# Shaping a nanobody against lipid A deacylase

The starting design is a 120-residue nanobody that sits against loops and neighbouring strands of its target, lipid A deacylase from Pseudomonadaceae. Every structure here is predicted, and every binding outcome is inferred from those predictions, not measured.

Target sequence: MKTISTVITAILLTIPTIPLAQDYSTSSKEISNNTTYHLNAGVAVGATDAGDMTYRFAIAAPWNVNWLNSTVGYVSGYWDFGYTYWEGGDAAAGNHSLAVAPVFTYNFNTNSQIKPYIEVAIGVAAFSRTRVSNKKLGSAFNFEDRLGLGITFLERQKLGVRVMHYSNGGIKKPNQGVNNYSLFYSYAF

Starting nanobody: QVQLQESGGGLVQAGGSLRLSCAASGSDANFVIMGWYRQAPGKQRELVAAITEDGITDYANSVKGRFTISRDNAANTVYLQMNSLKPEDTAVYYCNVIVQETDDYRYNYWGQGTQVTVSS

This is the structural model for those sequences.
């Protein structure tokens, strides 16, 4: 039985080893020099499986890369630094988490001003308590797995939805894991 | 601003050839994709061919083996060599370029279009 954490961990471990071809390194530098925004700021409102609300604030730093460019789309990404407040439920008091993740995006080329993208990530999170919503995490340290769909519009704005899964990967018990389903908005400065 | 200069359209008999060109000019824009779309009367605009900065191509199935796209990155110019033309290739052909504006956003620019007419 495979876990989502095992597959996502393999993706994260391969990110720093993806080689840039000599020609591609020249293309990446050219793209990063054209137009860049240093930071993105974002907010998200979500809920756990149990219906407990979540509120996230995040800062993102774009990588300014253009990998695997094709007529359909291209790969890019950003570093995400997020704070999440988790409202308490019947089983636990409110909780706080800090997370960092490398986020990979696949950006579709379209003929409109609305640019769809998909994002995936495996990151790490630290919780202030080991219980969140109606779940026992077993550890303050957890992996943060992300899958999201969004649009970029008006050059600087993003809107979309995410599902995030937090678990310790089976390293400690209990490891019930918790999901967060959210709607997000971000702006590039 | 990006400006597109299209040329090479016209009237040709079936089985003939035409070569379209589109020169893109403007500031130091990064033209990541250049290509051609076409629109026949009563039909939606469709991709004909596109080529990336690195030479990766994509062709509509109806033109594979007959049309060849190429680009000159130093001149920011894209070419479409159209061989073995058929009456169903009759359409207005539009140059399309895609510029990387930011790491997350690309902008499309379109030519005014050039008529290609293939007589039987």

Residues are numbered sequentially along each chain, not by an antibody scheme.

The binder's CDR3 loop supplies most of the interface. Its Arg106 reaches a group of target asparagines, its Tyr105 lies against target Gln113, Lys115, Thr152, Phe153 and Glu155, and its Asp104 forms a salt bridge with target Lys158. CDR2 rests on target Ser70 and Thr71, and the binder's framework Trp110 meets target Asn111.

Each candidate is built from, and compared with, the current lead, the best design so far.

## CDR3 and the target's asparagines

The first candidate carries R106K. By the model's reckoning, it is a far weaker binder than the starting design. Binder Arg106 hydrogen-bonds to target Asn66, Asn69 and Asn109 and lies against target Tyr74, whereas the lysine variant cannot be placed reliably. Lysine keeps the charge, so what it probably lacks is arginine's flat guanidinium group, which donates hydrogen bonds in several directions.

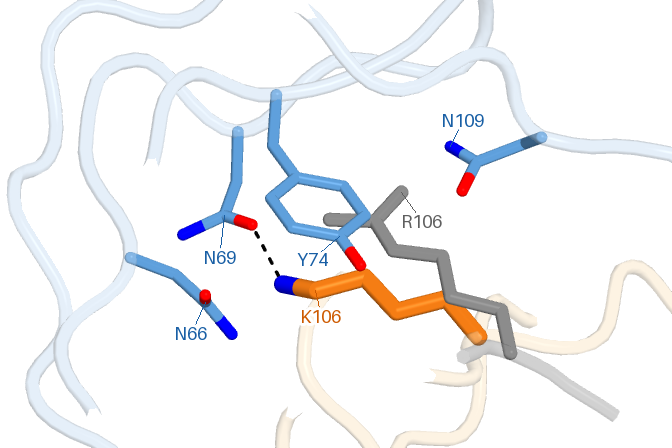
R106K beside target Asn66, Asn69, Tyr74 and Asn109, with the old side chain gray, the new one orange and target residues blue. Each close-up shows one of several predicted models, with close polar atoms joined by dashes; some don't hold up in repeat predictions, and the text doesn't count them.

## Polar contacts across CDR2 and CDR3

Next comes T52R+D54S, flagged as probably far looser than the current lead. In CDR2, Thr52 rests on target Ser70 and Asp54 grazes target Ser27. The variant has no dependable pose. A long arginine may not fit where threonine sits, but the effects of the two substitutions cannot be separated.

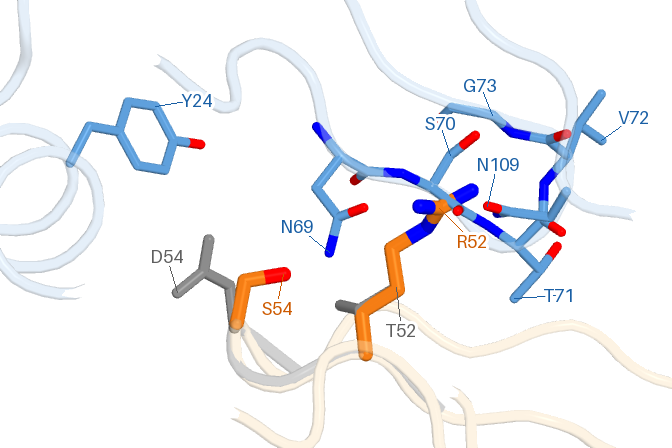
T52R+D54S laid onto the earlier design's pose, near target Tyr24, Asn69, Ser70 and Thr71.

With D58E+D104G, the nanobody seems in the prediction to bind far less strongly. Binder Asp58 hydrogen-bonds to target Thr71, and binder Asp104 pairs with target Lys158. Glutamate lengthens the first side chain, while glycine removes the second and makes the backbone more flexible. Either could explain why no convincing complex emerges.

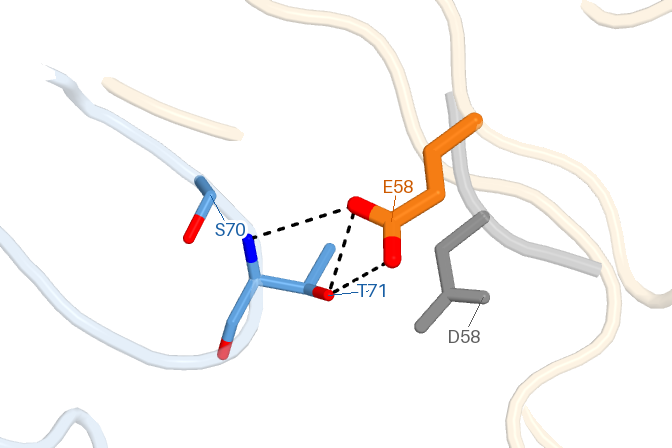
D58E beside target Ser70 and Thr71.

Introducing E101D+N108S sharply lowers the predicted affinity. Binder Glu101 only brushes target Thr35, but binder Asn108 hydrogen-bonds to the backbone of target Thr110 and leans on target Asn111. Both CDR3 side chains get shorter, and the pose becomes uncertain. Serine may fall short of that backbone, though Asp101 could also contribute.

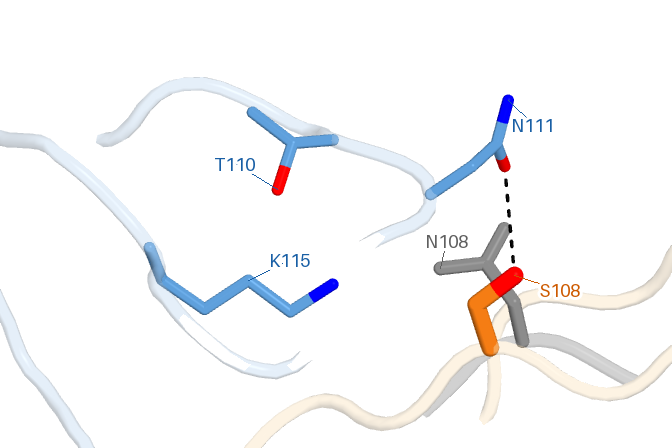
N108S beside target Thr110, Asn111 and Lys115.

If E53R+I56Y goes ahead, the current lead is expected to be roughly matched. Binder position 53 has no stable partner as glutamate or arginine. Binder Ile56 skims target Asn69, while its tyrosine replacement settles against target Ser70, and binder Arg106 loses its bond to target Asn66. Gain and loss may cancel, and the starting design remains the lead.

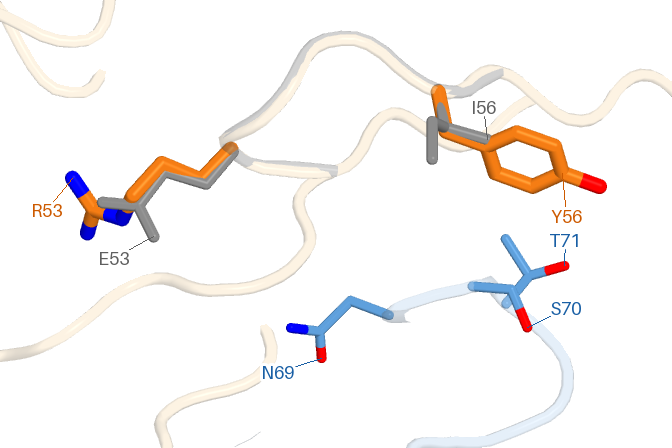
E53R+I56Y with the old binder laid onto the new pose, near target Asn69, Ser70 and Thr71.

## The middle of CDR3

The model rates D103S a stronger binder than the current lead. Binder Asp103 lies against target Pro62, whereas serine touches target Tyr37 and makes a backbone-to-backbone hydrogen bond with target Thr36. In CDR2, Asp54 gains a bond to target Ser25, and Ile56 meets target Asp23 and Tyr24. Binder Ile98 leaves target Asn109, and binder Arg106 loses its bond to target Asn66. A small, neutral side chain is easier to bury than a carboxylate, which may let the loop settle differently. D103S is carried forward.

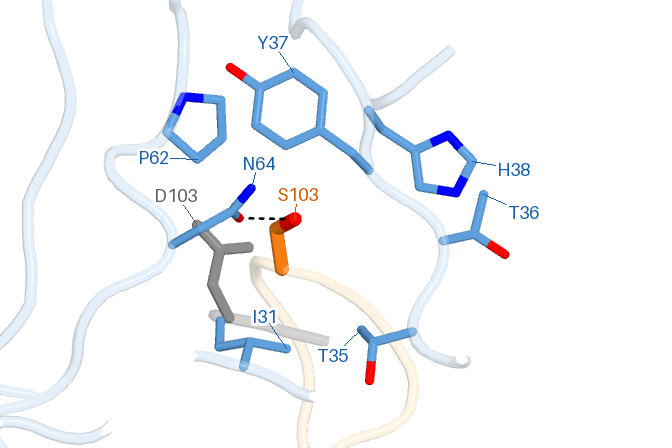
D103S among target Thr36, Tyr37, Pro62 and their neighbours.

R106L is flagged as likely to be far looser than this new lead. Binder Arg106 still bonds to target Asn69 and Asn109 and contacts target Tyr74, and with leucine no trustworthy pose is found. A hydrocarbon side chain cannot make those hydrogen bonds, so it is probably a poor match for this polar site.

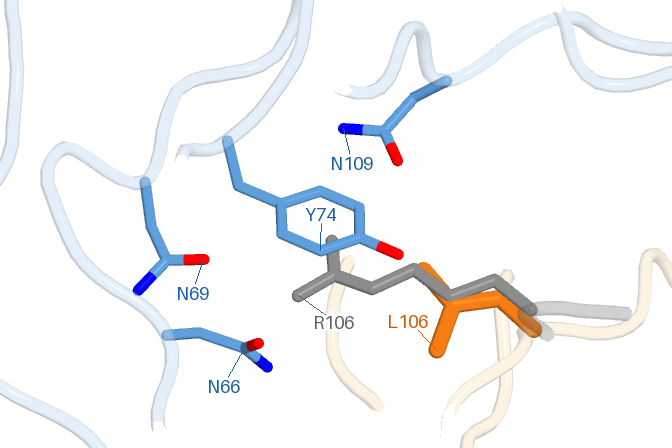
R106L laid onto the earlier design's pose, near target Asn66, Asn69, Tyr74 and Asn109.

The E101K variant appears, as modelled, to bind more strongly. Binder Glu101 makes only glancing contact with target Thr35, Thr36 and Glu155, while lysine rests against that glutamate. Relief of like-charge repulsion is a plausible reason, although no salt bridge appears. The binder's framework Tyr37 gains a hydrogen bond to target Asn111, and its Gln100 gains one to target Tyr74. Some contacts go, including the backbone bond from binder Ser103 to target Thr36. E101K joins D103S in the lead.

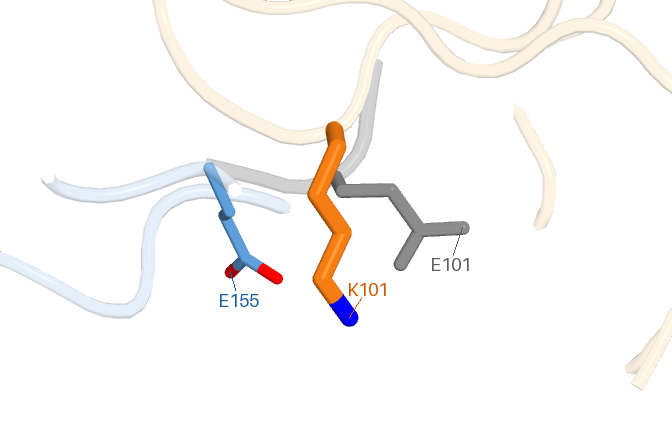
E101K beside target Glu155.

## CDR1, alone and with CDR3

Introducing V32P leaves the computed affinity about unchanged. Binder Val32 hardly reaches target Asn69, while proline makes a backbone hydrogen bond to it. Proline has no amide hydrogen to donate, but its carbonyl can still accept a bond. The added contact brings no evident advantage, and the substitution is not kept.

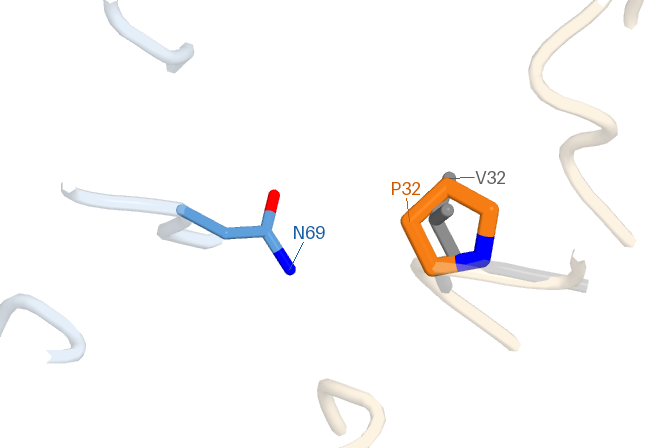
V32P beside target Asn69.

If D28E+S103G is made, the current lead is predicted to remain much the better binder. Binder Asp28 grazes target Asn34, and glutamate finds no lasting partner. Binder Ser103 now bonds through its backbone to target Ser76, whereas glycine only skims target His38 and Asn64. Binder Tyr37, Asp54 and Gln100 lose hydrogen bonds too, although binder Arg106 regains target Asn66. Glycine may leave CDR3 too mobile, but it is not tested alone.

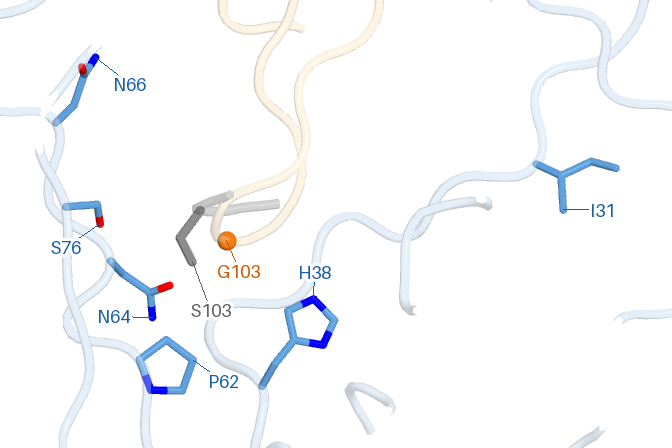
S103G among target His38, Asn64, Ser76 and their neighbours.

## CDR2 and the flanks of CDR3

By the model's estimate, E53D+I98K binds more strongly than the current lead. Binder Ile98 has no persistent contact, but lysine lies along target Asn109 and hydrogen-bonds to target Asn111 and the backbone of target Thr110. A long side chain ending in a donor seems well suited to that polar loop. In CDR2, Asp53 keeps the salt bridge that Glu53 now makes with target Lys29 and adds a bond to target Asn69.

Elsewhere, the backbones of binder Val32 and Ser103 gain bonds to target Asn69 and Asn66, respectively. Binder Gln100 loses a bond to target Asn66, and binder Lys101 stops resting on target Glu155. Neither substitution can take sole credit, and both are carried forward.

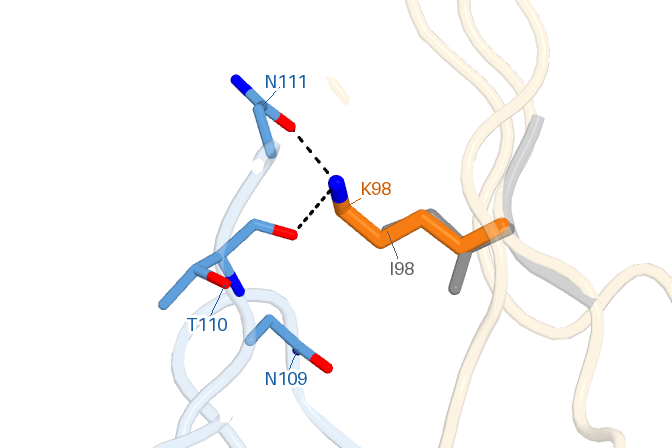
I98K beside target Asn109, Thr110 and Asn111.

R106T comes out as probably looser than the updated lead. Threonine keeps the backbone bond to target Lys115 and adds a side-chain bond to it, but gives up arginine's contacts with target Asn69, Asn109 and Tyr74. Binder Val32 and Asp53 also lose their bonds to target Asn69, despite new packing elsewhere. Polarity without arginine's reach and shape seems insufficient.

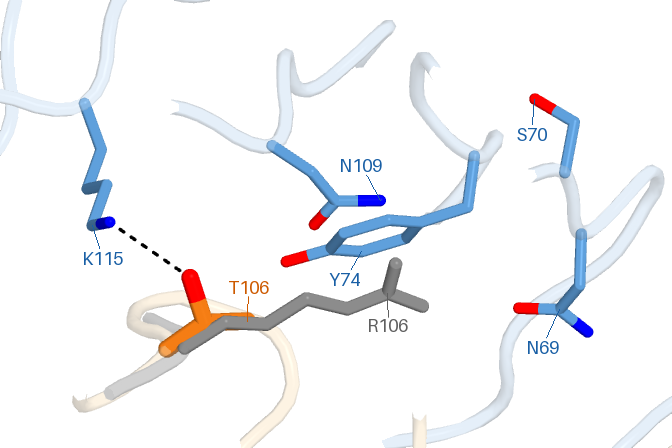
R106T among target Asn69, Tyr74, Asn109 and Lys115.

It seems from the prediction that T52N binds less strongly. Binder Thr52 sits against target Ser70, while asparagine only brushes that residue and target Asn69. The bonds from binder Val32 and Asp53 to target Asn69 again disappear. Threonine's compact, branched shape may help seat CDR2 on this loop.

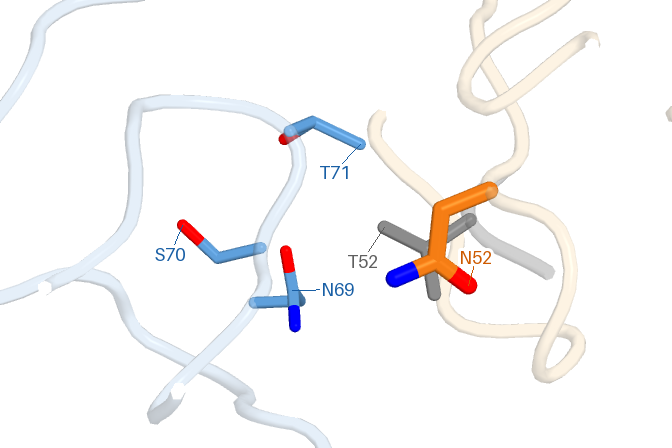
T52N beside target Asn69, Ser70 and Thr71.

## CDR3 near target Pro62 and Ser76

Introducing S103R decreases the predicted affinity. The backbone of binder Ser103 bonds to target Asn66 and Ser76. Arginine instead spreads over target Ile31, Pro62 and Asn64 and bonds to the proline's backbone, while binder Asp54 loses its salt bridge with target Lys29. Making room for a large, charged side chain may shift the binder at the expense of other contacts.

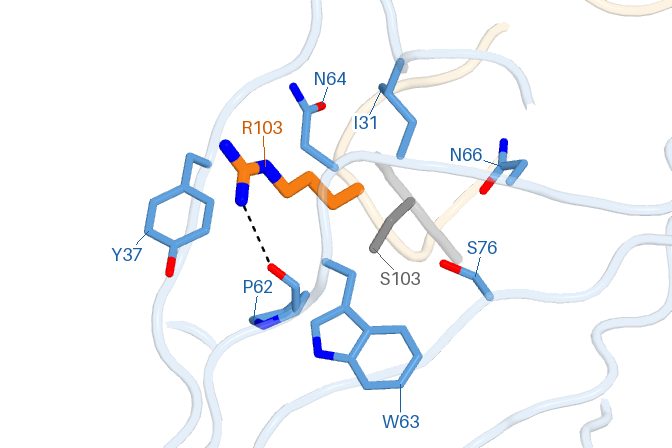
S103R among target Ile31, Pro62, Asn64, Asn66 and Ser76.

With S103Q in place, the current lead is expected to be about equalled. Glutamine hydrogen-bonds to target Ser76 and the backbones of target Trp63, Asn64 and Gly77. Meanwhile, binder Gln100 and Tyr105 give up contacts with target Tyr74, and binder Ile56 leaves target Ser25. New hydrogen bonds replace bonds to water, so their net value can be small. The lead keeps serine.

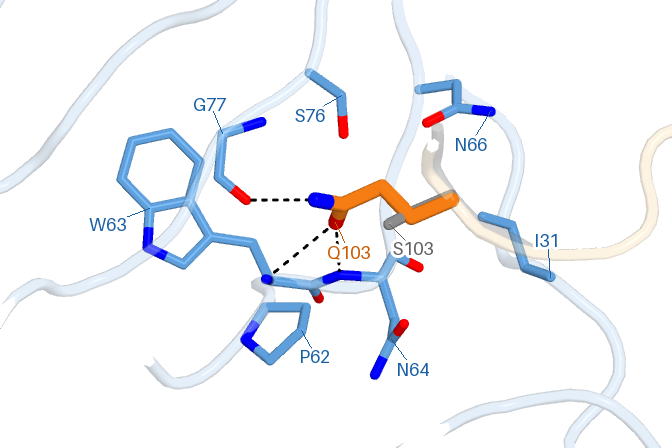
S103Q among target Pro62, Trp63, Asn64, Ser76 and Gly77.

## The target loop around Thr110

The model judges N108L a weaker binder than the current lead. Leucine lies against target Asn111 and Ser112 but cannot reproduce asparagine's hydrogen bond to the backbone of target Thr110. Binder Lys98 loses its bond to the same backbone. Together with the earlier candidate containing N108S, this suggests a preference for a donor with enough reach.

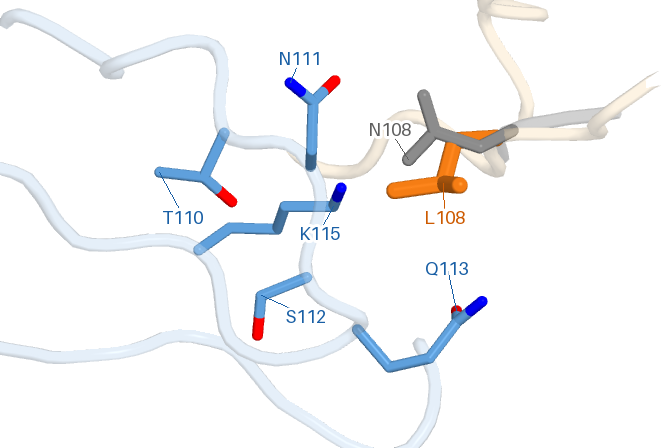
N108L beside target Thr110, Asn111 and Ser112.

## The CDR1 edge

V32Y is flagged as probably looser than the current lead. Tyrosine preserves valine's backbone bond to target Asn69 and adds contact with target Asn66, but binder Ser103 loses its backbone bond to that same Asn66. The ring may intrude on CDR3's partner in a way that the smaller valine and proline do not.

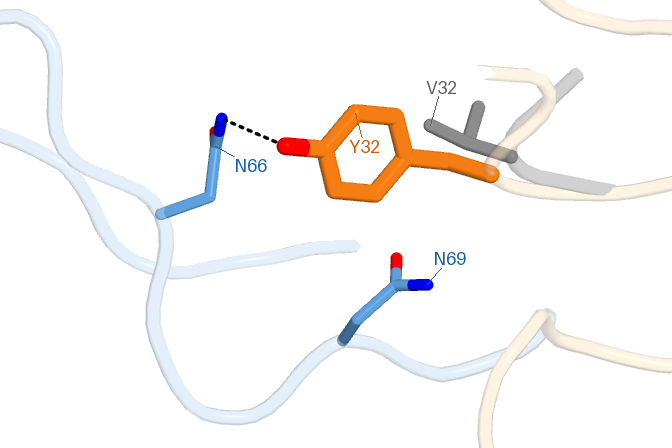
V32Y beside target Asn66 and Asn69.

D28N seems, as computed, to bind about as strongly as the current lead. The binder's aspartate grazes target Asn34, and its replacement grazes target Asn33. Binder Lys101 gains contacts with target Thr35 and Glu155, while binder Ile56 loses target Ser25. Charge appears to matter little at this peripheral position, and the lead stays as it is.

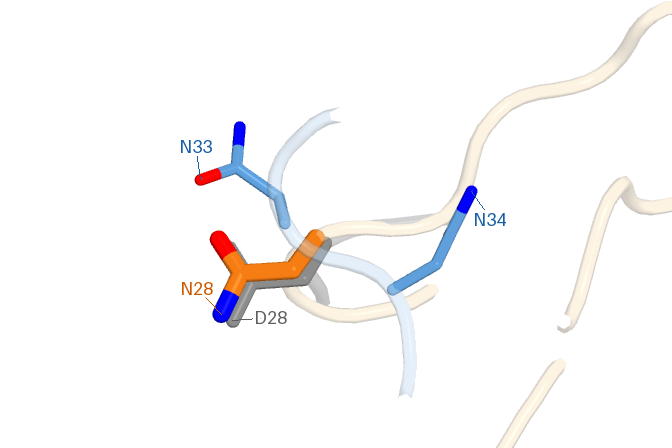
D28N beside target Asn33 and Asn34.

## The whole interface

The best design overall carries E53D+I98K+E101K+D103S. It is predicted to bind far better than the starting design, and its interface is modelled with confidence.

Final nanobody: QVQLQESGGGLVQAGGSLRLSCAASGSDANFVIMGWYRQAPGKQRELVAAITDDGITDYANSVKGRFTISRDNAANTVYLQMNSLKPEDTAVYYCNVKVQKTSDYRYNYWGQGTQVTVSS

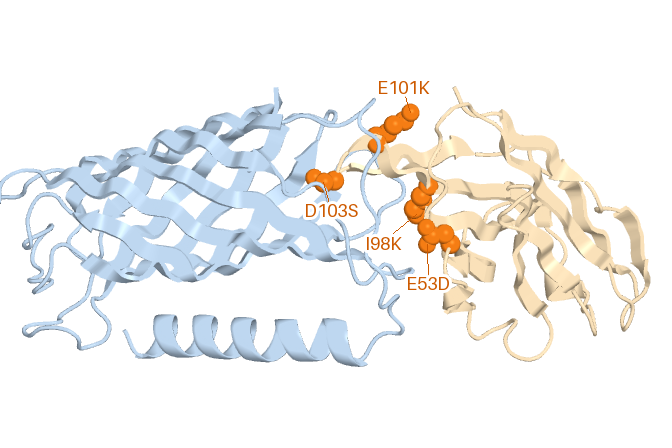
The final complex, with the target pale blue, the binder pale orange and the side chains that differ from the start as orange spheres.

The predictions favor a binder that meets this target's polar loops with well-placed hydrogen bonds. The clearest preference is for binder Arg106, between target Asn69, Asn109 and Tyr74, where lysine, leucine and threonine all fare worse. They also favor asparagine at binder position 108, compact threonine at 52, lysine over glutamate at 101, and a neutral polar residue, serine or glutamine, at 103. Binder Asp53 and Lys98 are favored as a pair, facing target Lys29 and the loop around target Thr110, respectively.

Binder Tyr105 and Trp110 supply packing in both the starting and final complexes, but they are never varied. Binder Asp104, the partner of target Lys158, is changed only alongside another residue. The case for keeping these rests mainly on their modelled contacts.

The predictions argue against charged side chains at binder position 103, a bulky ring at 32, and hydrophobic replacements for the donors at 106 and 108. Above all, they favor new contacts that leave the CDR2 and CDR3 hydrogen-bond network largely intact.